User: A phenylalanine in a loop of this target, a Rieske domain-containing protein from Alphaproteobacteria, sits among the side chains of an 84-residue helical minibinder.

Target: MSESEHVWRAVARVDEVMAGVVLEVAVGNKRVILVRVDGEVVAYQGTCPHQFARLGRGTIADGWLHCPHHRAKFQLTDGTCGPGWDLPALQRHDLRINDGAVHLQDPLE

Starting binder: HLHLSKKEFEKYFQIFLEVGRENMNIMMSVIMKLENGEAEEAKEGRKILQEQLRKKLKKEGVKFSDEELRIIVKLSLERIIENQ

Structure prediction before any mutation:
């Protein structure tokens, strides 16, 4: 409902999120991935909408996040699904950086 | 007794995937709970997904009993988790 009904939880250090690498974290029972987009940390849903595979086990190549078990891929810049599949975009989660740590809302929106 | 051919189950599995995409927060929570061995904690979410499947199938002119839907949802979730 309002922001006063959640807390900001530190989930990773900023320097743990490396370019070209997918870092998986969790908030409650939801998986989240942290990736670098043009030098900035971005958080997306950690579950692929195709058959709900763990995107944290996926790979990054040429600006695309590839699902580990299927050929579905998503643009890093906005999470939109690449050609060949009619899938929704990955949900982007708000984050905050404070004292070298990435914070996510708990519970996630 | 479930009386679905492999081909028929595949059809309903694909419809269940659509239900999951339309209810992503619930689906993600259920999957994570089941993967953590927290089956009891997943019960509410599974019932919600089952009701959404019932509604979607009804629009397609397909009717299953509550027990048949429960089995379809159970098998679909098992397949999803096996493919993690």
């Amino acid at each position: 409902m309002s922001e006063s009904e959640h807390v900001w939880r530190a989930v990773a250090r900023v320097d743990e999120v490396m370019a070209g690498v997918v870092l998986e974290v969790a908030v409650g029972n939801k998986r989240v991935i942290l990736v670098r987009v043009d030098g900035e940390v971005v958080a997306y849903q950690g579950t692929c909408p195709h058959q709900f595979a763990r995107l944290g086990r996926g790979t990054i190549a040429d600006g695309w996040l590839h699902c580990p078990h299927h050929r579905a891929k998503f643009q890093l810049t906005d999470g939109t699904c690449g050609p060949g599949w009619d899938l929704p975009a990955l949900q982007r989660h708000d984050l905050r950086i404070n004292d070298g740590a990435v914070h996510l809302q708990d519970p996630l929106e | 007794h479930l009386h679905l051919s492999k081909k028929e189950f595949e059809k309903y599995f694909q419809i269940f995937l659509e239900v999951g995409r339309e209810n992503m927060n619930i689906m993600m929570s259920v999957i994570m709970k089941l993967e953590n061995g927290e089956a009891e904690e997943a019960k509410e979410g599974r019932k919600i997904l089952q009701e959404q499947l019932r509604k979607k199938l009804k629009k397609e002119g397909v009717k299953f009993s509550d027990e048949e839907l429960r089995i379809i949802v159970k098998l679909s979730l098992e397949r999803i988790i096996e493919n993690q």

How do they meet?

Model: All structures and outcomes here are computed, and no binding has been measured. The target's Phe52 is surrounded by the binder's Leu17, Met24, Met27, Ile31 and Ile80. Binder helix 1 lies against the target loop from Pro49 to Phe52, while helix 2 reaches the target's Asn29, Lys30 and Arg31. Each trial mutates the binder and is compared with the best design so far, the incumbent.

User: Is M32W predicted to strengthen or weaken binding?

Model: Strengthen it. In helix 2, methionine packs on the target's Asn29 and Lys30. Tryptophan covers Ala26, Asn29 and Arg31 and hydrogen-bonds to Asn29, so its broad ring probably suits this surface better. It becomes the incumbent.

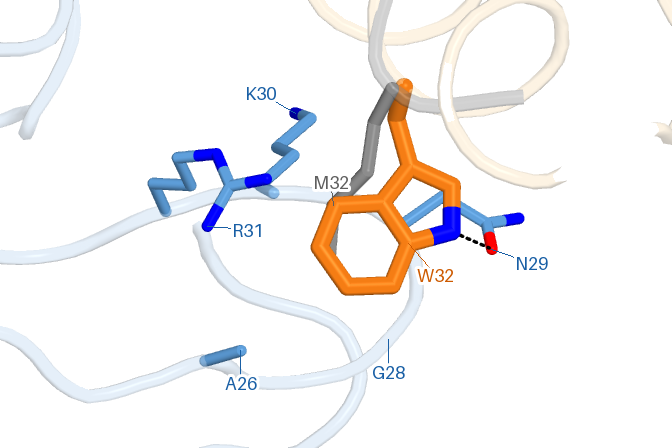
M32W beside target Ala26, Asn29, Lys30 and Arg31, with the old side chain gray, the new one orange and the target blue. Only one of the repeated predictions is pictured each time, with dashes for its possible hydrogen bonds; the text counts only contacts that most of the models share.

User: Would E35W make a stronger or weaker candidate?

Model: Neither; it is predicted to be equivalent. The salt bridge from helix 2 to the target's Arg31 goes, and tryptophan only grazes Arg31 and Arg54. A new hydrogen bond from binder Gln84 to Arg31 may compensate. The incumbent stays.

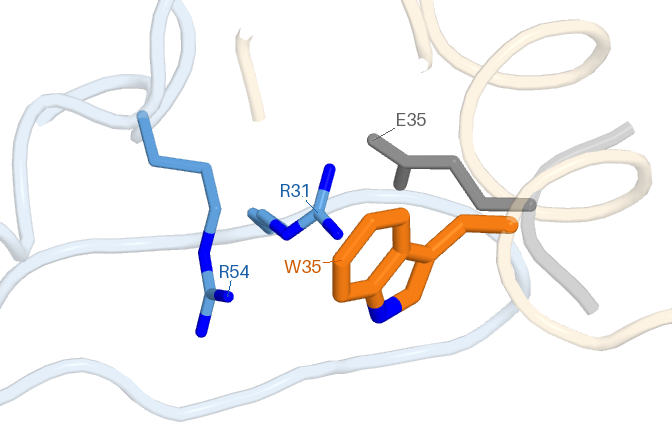
E35W with target Arg31 and Arg54.

User: What does W32D do to affinity?

Model: It lowers predicted affinity and is dropped. Aspartate forms a salt bridge with the target's Arg31 but gives up the ring's packing and hydrogen bond. Among other shifts, binder Asn25 loses its hydrogen bond to target Lys30. Covering this patch seems worth more than pairing charges.

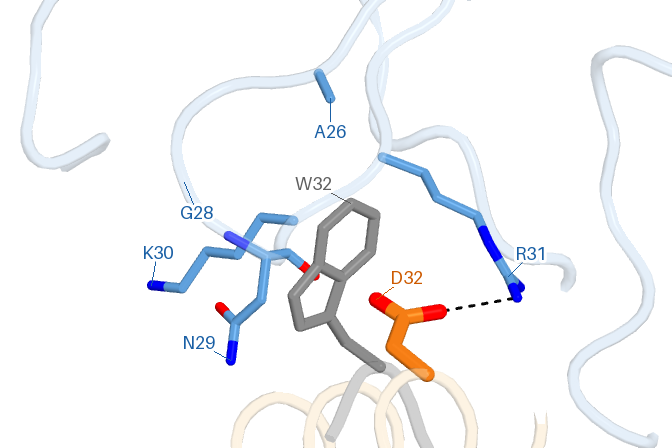
W32D with target Ala26, Asn29 and Arg31.

User: Does R21A strengthen or weaken predicted binding?

Model: It weakens it greatly. From helix 1, Arg21 hydrogen-bonds to the backbone of the target's Pro49 and His50 and packs on both and on Leu87. With alanine no reliable complex emerges, perhaps because a methyl group fills too little of that space.

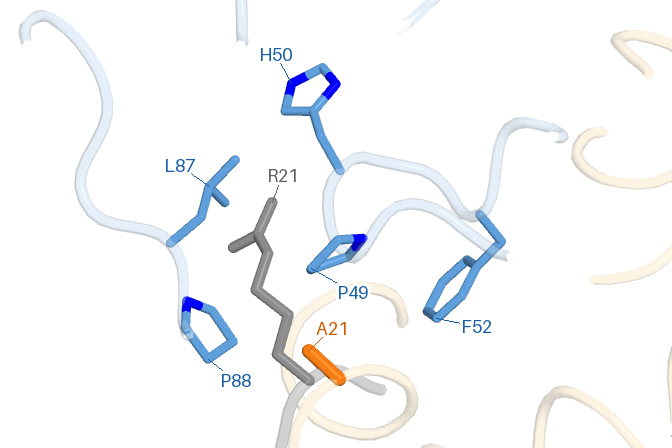
R21A with target Pro49, His50 and Leu87.

User: Is R21Y a stronger or weaker candidate?

Model: Far weaker, the prediction suggests, and its placement is uncertain. Tyrosine offers bulk, but its rigid ring may not fit against the target's Pro49 and His50 as flexible arginine does.

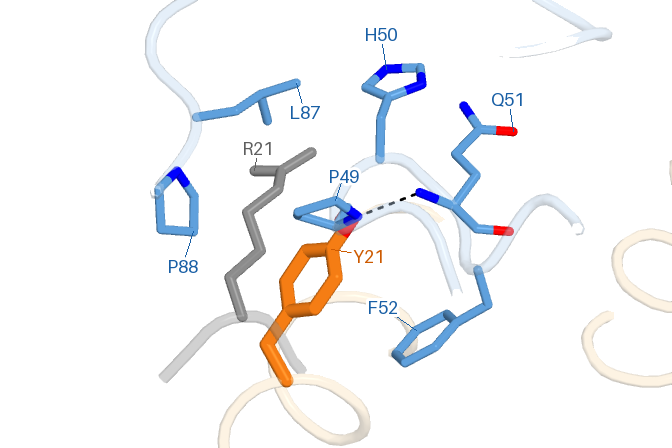
R21Y with target Pro49, His50 and Leu87.

User: How does L17Y+R21V affect affinity?

Model: Predicted affinity falls sharply. This replaces both Arg21 and its helix 1 neighbor Leu17, which packs on the target's Gln51 and Phe52. The variant has no dependable pose, and this trial cannot apportion the blame.

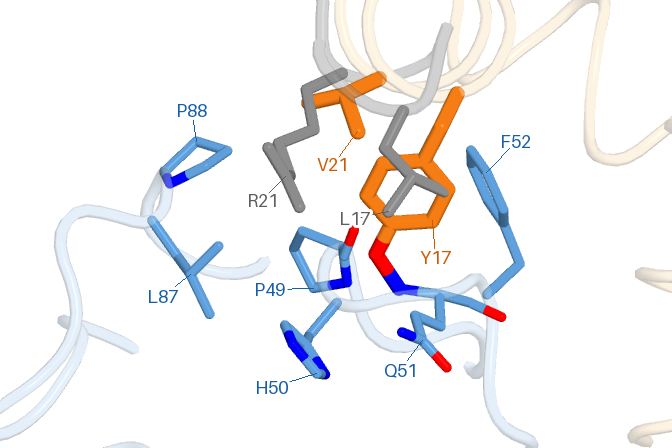
L17Y+R21V with target Pro49, His50, Gln51 and Phe52.

User: Should M24H strengthen or weaken binding?

Model: It is predicted to weaken it severely, leaving the docking unresolved. Met24, in helix 2, packs on the target's Pro49 and Phe52. A polar, stiffer histidine is probably a poor partner for those nonpolar rings.

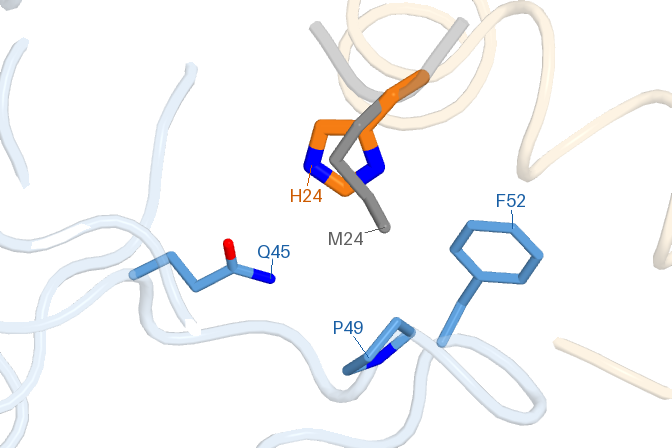
M24H with target Pro49 and Phe52.

User: Would R21V+E35W+E38K be a stronger or weaker candidate?

Model: Stronger in the prediction, and all three carry forward. Valine trades arginine's hydrogen bonds for packing on the target's Pro49, Phe52 and Pro88, so those bonds are dispensable. Trp35 rests on target Arg31 in place of the salt bridge. Loop residue 38, which brushed target Asn29, makes no lasting contact as lysine. Valine's nonpolar fit is a plausible contributor, but it is not isolated. Its tolerance here does cast suspicion on L17Y in the earlier pair.

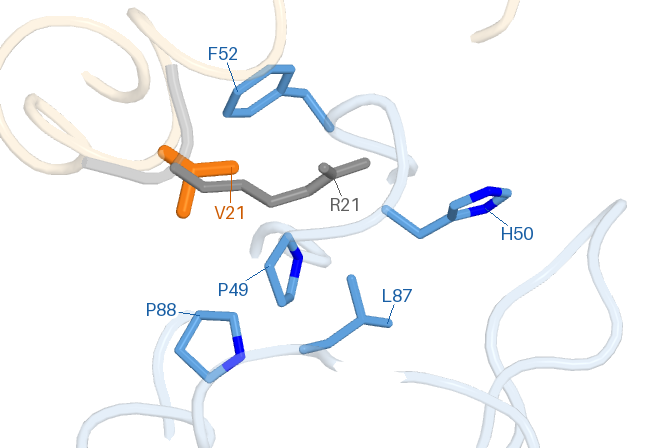
R21V with target Pro49, Phe52 and Pro88.

User: What does L17Y+A39E+E82K do to affinity?

Model: It lowers predicted affinity steeply, with no trustworthy pose. Binder Ala39 in helix 3 and Glu82 in helix 4 have no regular target contact, whereas Leu17 lies on the target's Gln51 and Phe52. Tyrosine is again the suspect, though the charge changes could matter.

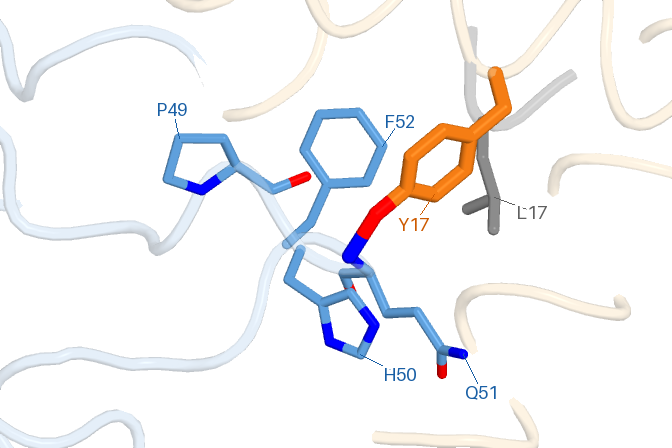
L17Y with target Gln51 and Phe52.

User: Is G20V expected to strengthen or weaken binding?

Model: Weaken it greatly; the binder finds no convincing placement. Gly20, in helix 1, only just touches the target's Phe52. Lacking a side chain, it may leave room for that ring, which valine would crowd.

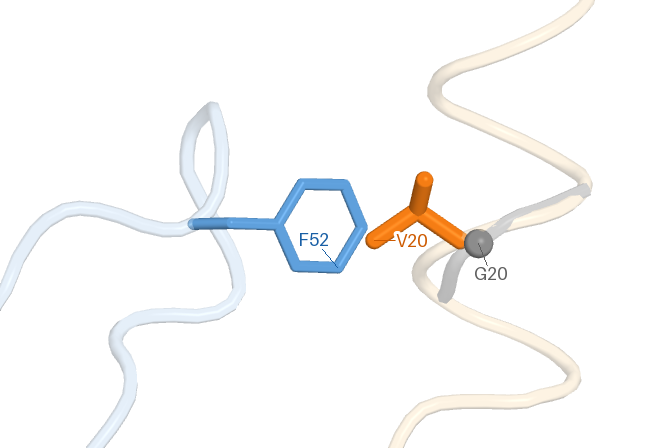
G20V laid onto the earlier design's pose, with target Phe52.

User: Does F13N+M24Y+M27S make a stronger or weaker candidate?

Model: A far weaker one by prediction, with no settled complex. Binder Phe13 merely skims the target's Gln51, but both methionines pack on Phe52. Swapping them for a rigid tyrosine and a small polar serine probably spoils the ring's enclosure, although no single mutation can be blamed.

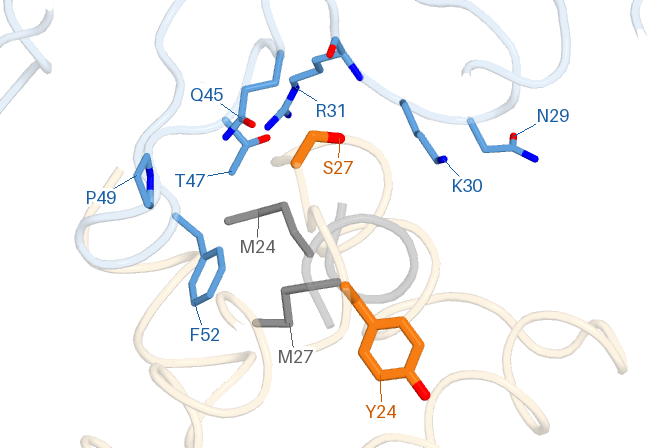
M24Y+M27S laid onto the earlier design's pose, with target Pro49 and Phe52.

User: What happens to affinity with V21I+F64Y+E82K?

Model: Predicted affinity rises, giving a new incumbent. Isoleucine keeps valine's packing on the target's Pro49 and Pro88 but loses Phe52. Binder positions 64, in a loop, and 82 have no persistent target contact before or after. The contacts do not explain the gain.

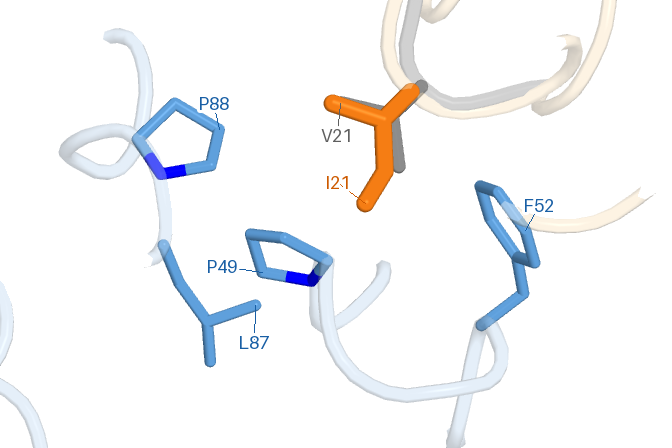
V21I with target Pro49, Phe52 and Pro88.

User: Is M28T+I31W+Q84I predicted to strengthen or weaken binding?

Model: Weaken it drastically, with no credible pose. Binder Met28 spans the target's Lys30, Gln45 and Thr47, and binder Ile31 packs on Phe52. The terminal Gln84 hydrogen-bonds to target Arg31 and the Phe52 backbone. Shortening the first, enlarging the second or making the third nonpolar could each be costly.

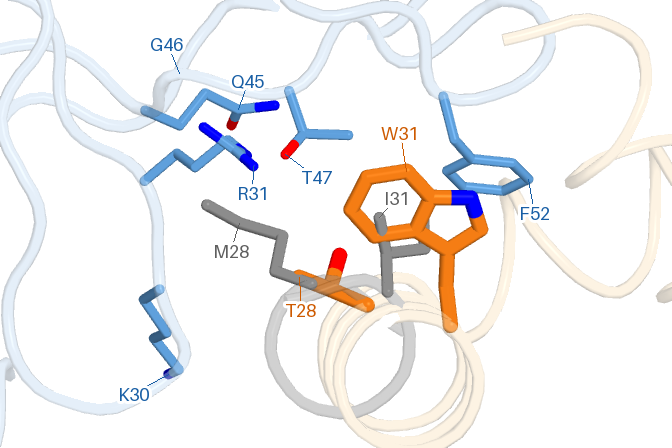
M28T+I31W with target Lys30, Gln45, Thr47 and Phe52.

User: Would L17Y alone be a stronger or weaker candidate?

Model: Much weaker, as modelled. Leucine's packing on the target's Gln51 and Phe52 gives way to an undetermined pose, so tyrosine by itself is enough to do harm. Its shape or its hydroxyl may be unsuitable here.

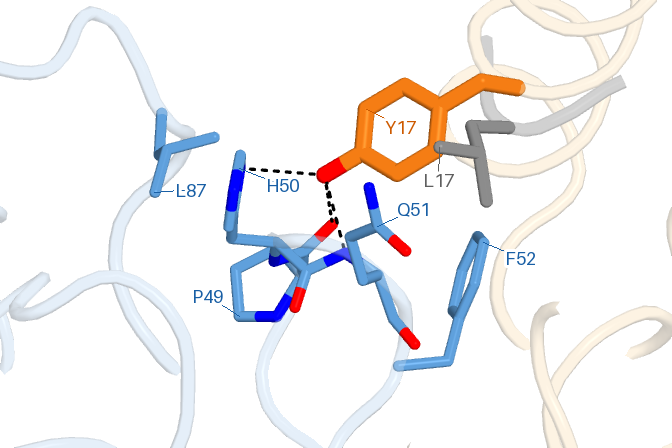
L17Y with target His50, Gln51 and Phe52.

User: What does G20S+N25G+M28F do to affinity?

Model: Predicted affinity drops heavily, and no clear docking survives. Serine adds a side chain beside the target's Phe52. Glycine removes Asn25's hydrogen bond and packing with target Lys30 and may loosen helix 2. Phenylalanine stiffens the position that reaches target Gln45 and Thr47. Their effects cannot be separated.

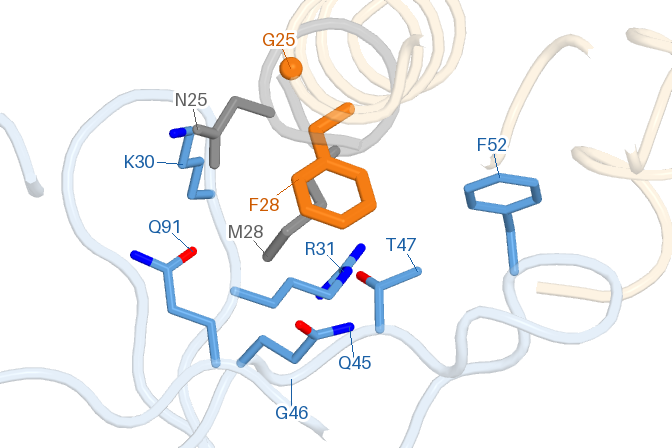
N25G+M28F with target Lys30, Gln45 and Thr47.

User: Should G20D strengthen or weaken binding?

Model: It is expected to weaken it greatly, again without a reliable pose. Aspartate brings bulk and charge to the spot where glycine grazes the target's Phe52. Since nonpolar valine also fares badly, lack of room is the simplest inference.

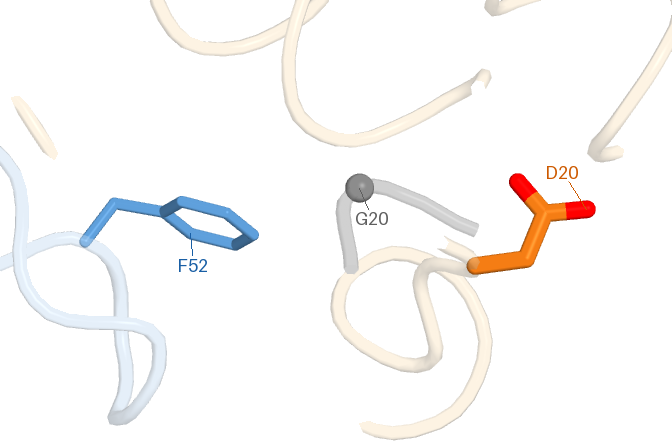
G20D laid onto the earlier design's pose, with target Phe52.

User: Is K47L a stronger or weaker candidate?

Model: Stronger, according to the prediction, and it is kept. Binder position 47, in helix 3, makes no sustained target contact as either residue, though binder Ile21 now packs on target Phe52. Leucine may steady the binder's fold, but the contacts offer no direct explanation.

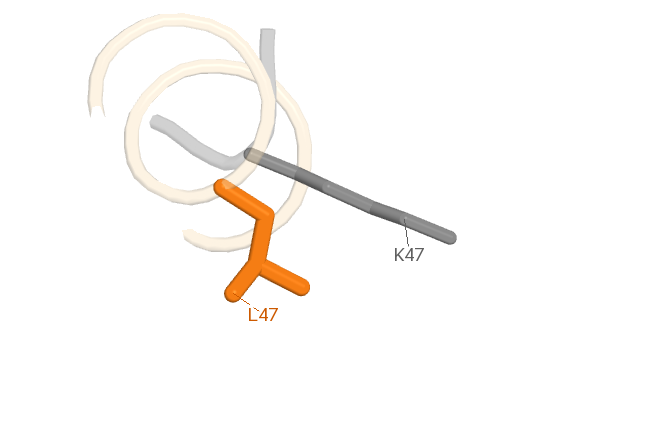
K47L, with no target residue close enough to be drawn.

User: What does L17W+W35D do to affinity?

Model: It raises predicted affinity, and both mutations are kept. Trp17 retains leucine's packing on the target's Gln51 and Phe52, adds His50 and hydrogen-bonds to the Pro49 backbone. Size alone therefore seems not to be tyrosine's problem; tryptophan's ring NH may reach a backbone oxygen that tyrosine's hydroxyl cannot. Asp35 keeps the packing on target Arg31 and adds salt bridges to Arg31 and Arg54, while binder Trp32 loses its hydrogen bond to target Asn29. Either mutation could account for the gain.

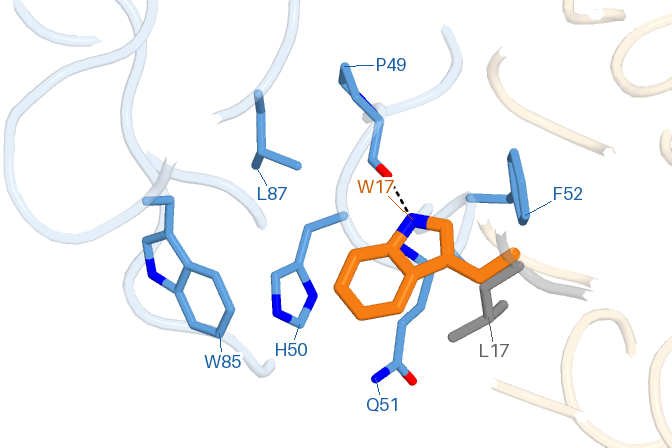
L17W with target Pro49, His50, Gln51 and Phe52.

User: Which design is best overall?

Model: That one, which carries L17W+R21I+M32W+E35D+E38K+K47L+F64Y+E82K. It is predicted to bind far better than the start, with a confidently modelled interface.

Final binder: HLHLSKKEFEKYFQIFWEVGIENMNIMMSVIWKLDNGKAEEAKEGRLILQEQLRKKLKKEGVKYSDEELRIIVKLSLERIIKNQ

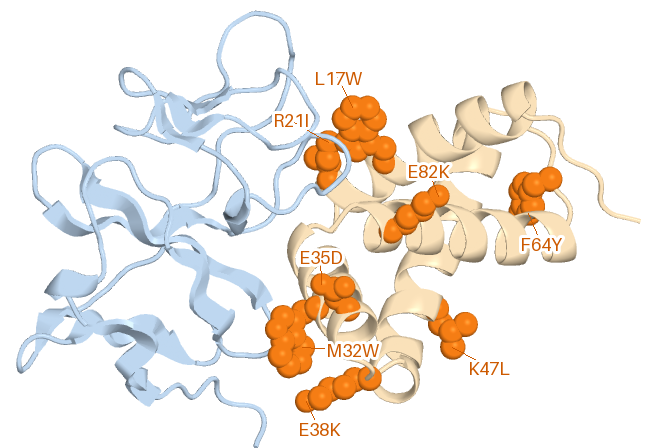
The final complex, with the target pale blue, the binder pale orange and side chains that differ from the start as orange spheres.

User: What does this target want from a binder?

Model: The predictions favor a nonpolar enclosure for the target's Phe52, built from binder Trp17, Ile21, Met24, Met27, Ile31 and Ile80, with glycine at 20 apparently leaving room. Tryptophan at 17 also supplies a hydrogen bond to the target backbone, and a branched nonpolar side chain suits 21, beside the target's prolines.

Along binder helix 2, they favor tryptophan at 32 over the target's Asn29 to Arg31. Aspartate at 35 complements target Arg31 and Arg54, although a salt bridge there is optional. The best design also retains binder Asn25 and Met28 against target Lys30, and the hydrogen-bonding Gln84, though these are changed only in combinations. Leucine at binder position 47 is favored without steadily touching the target.

In the binder, the predictions argue against tyrosine at 17, added side chains at 20, alanine or tyrosine at 21, histidine at 24 and aspartate at 32.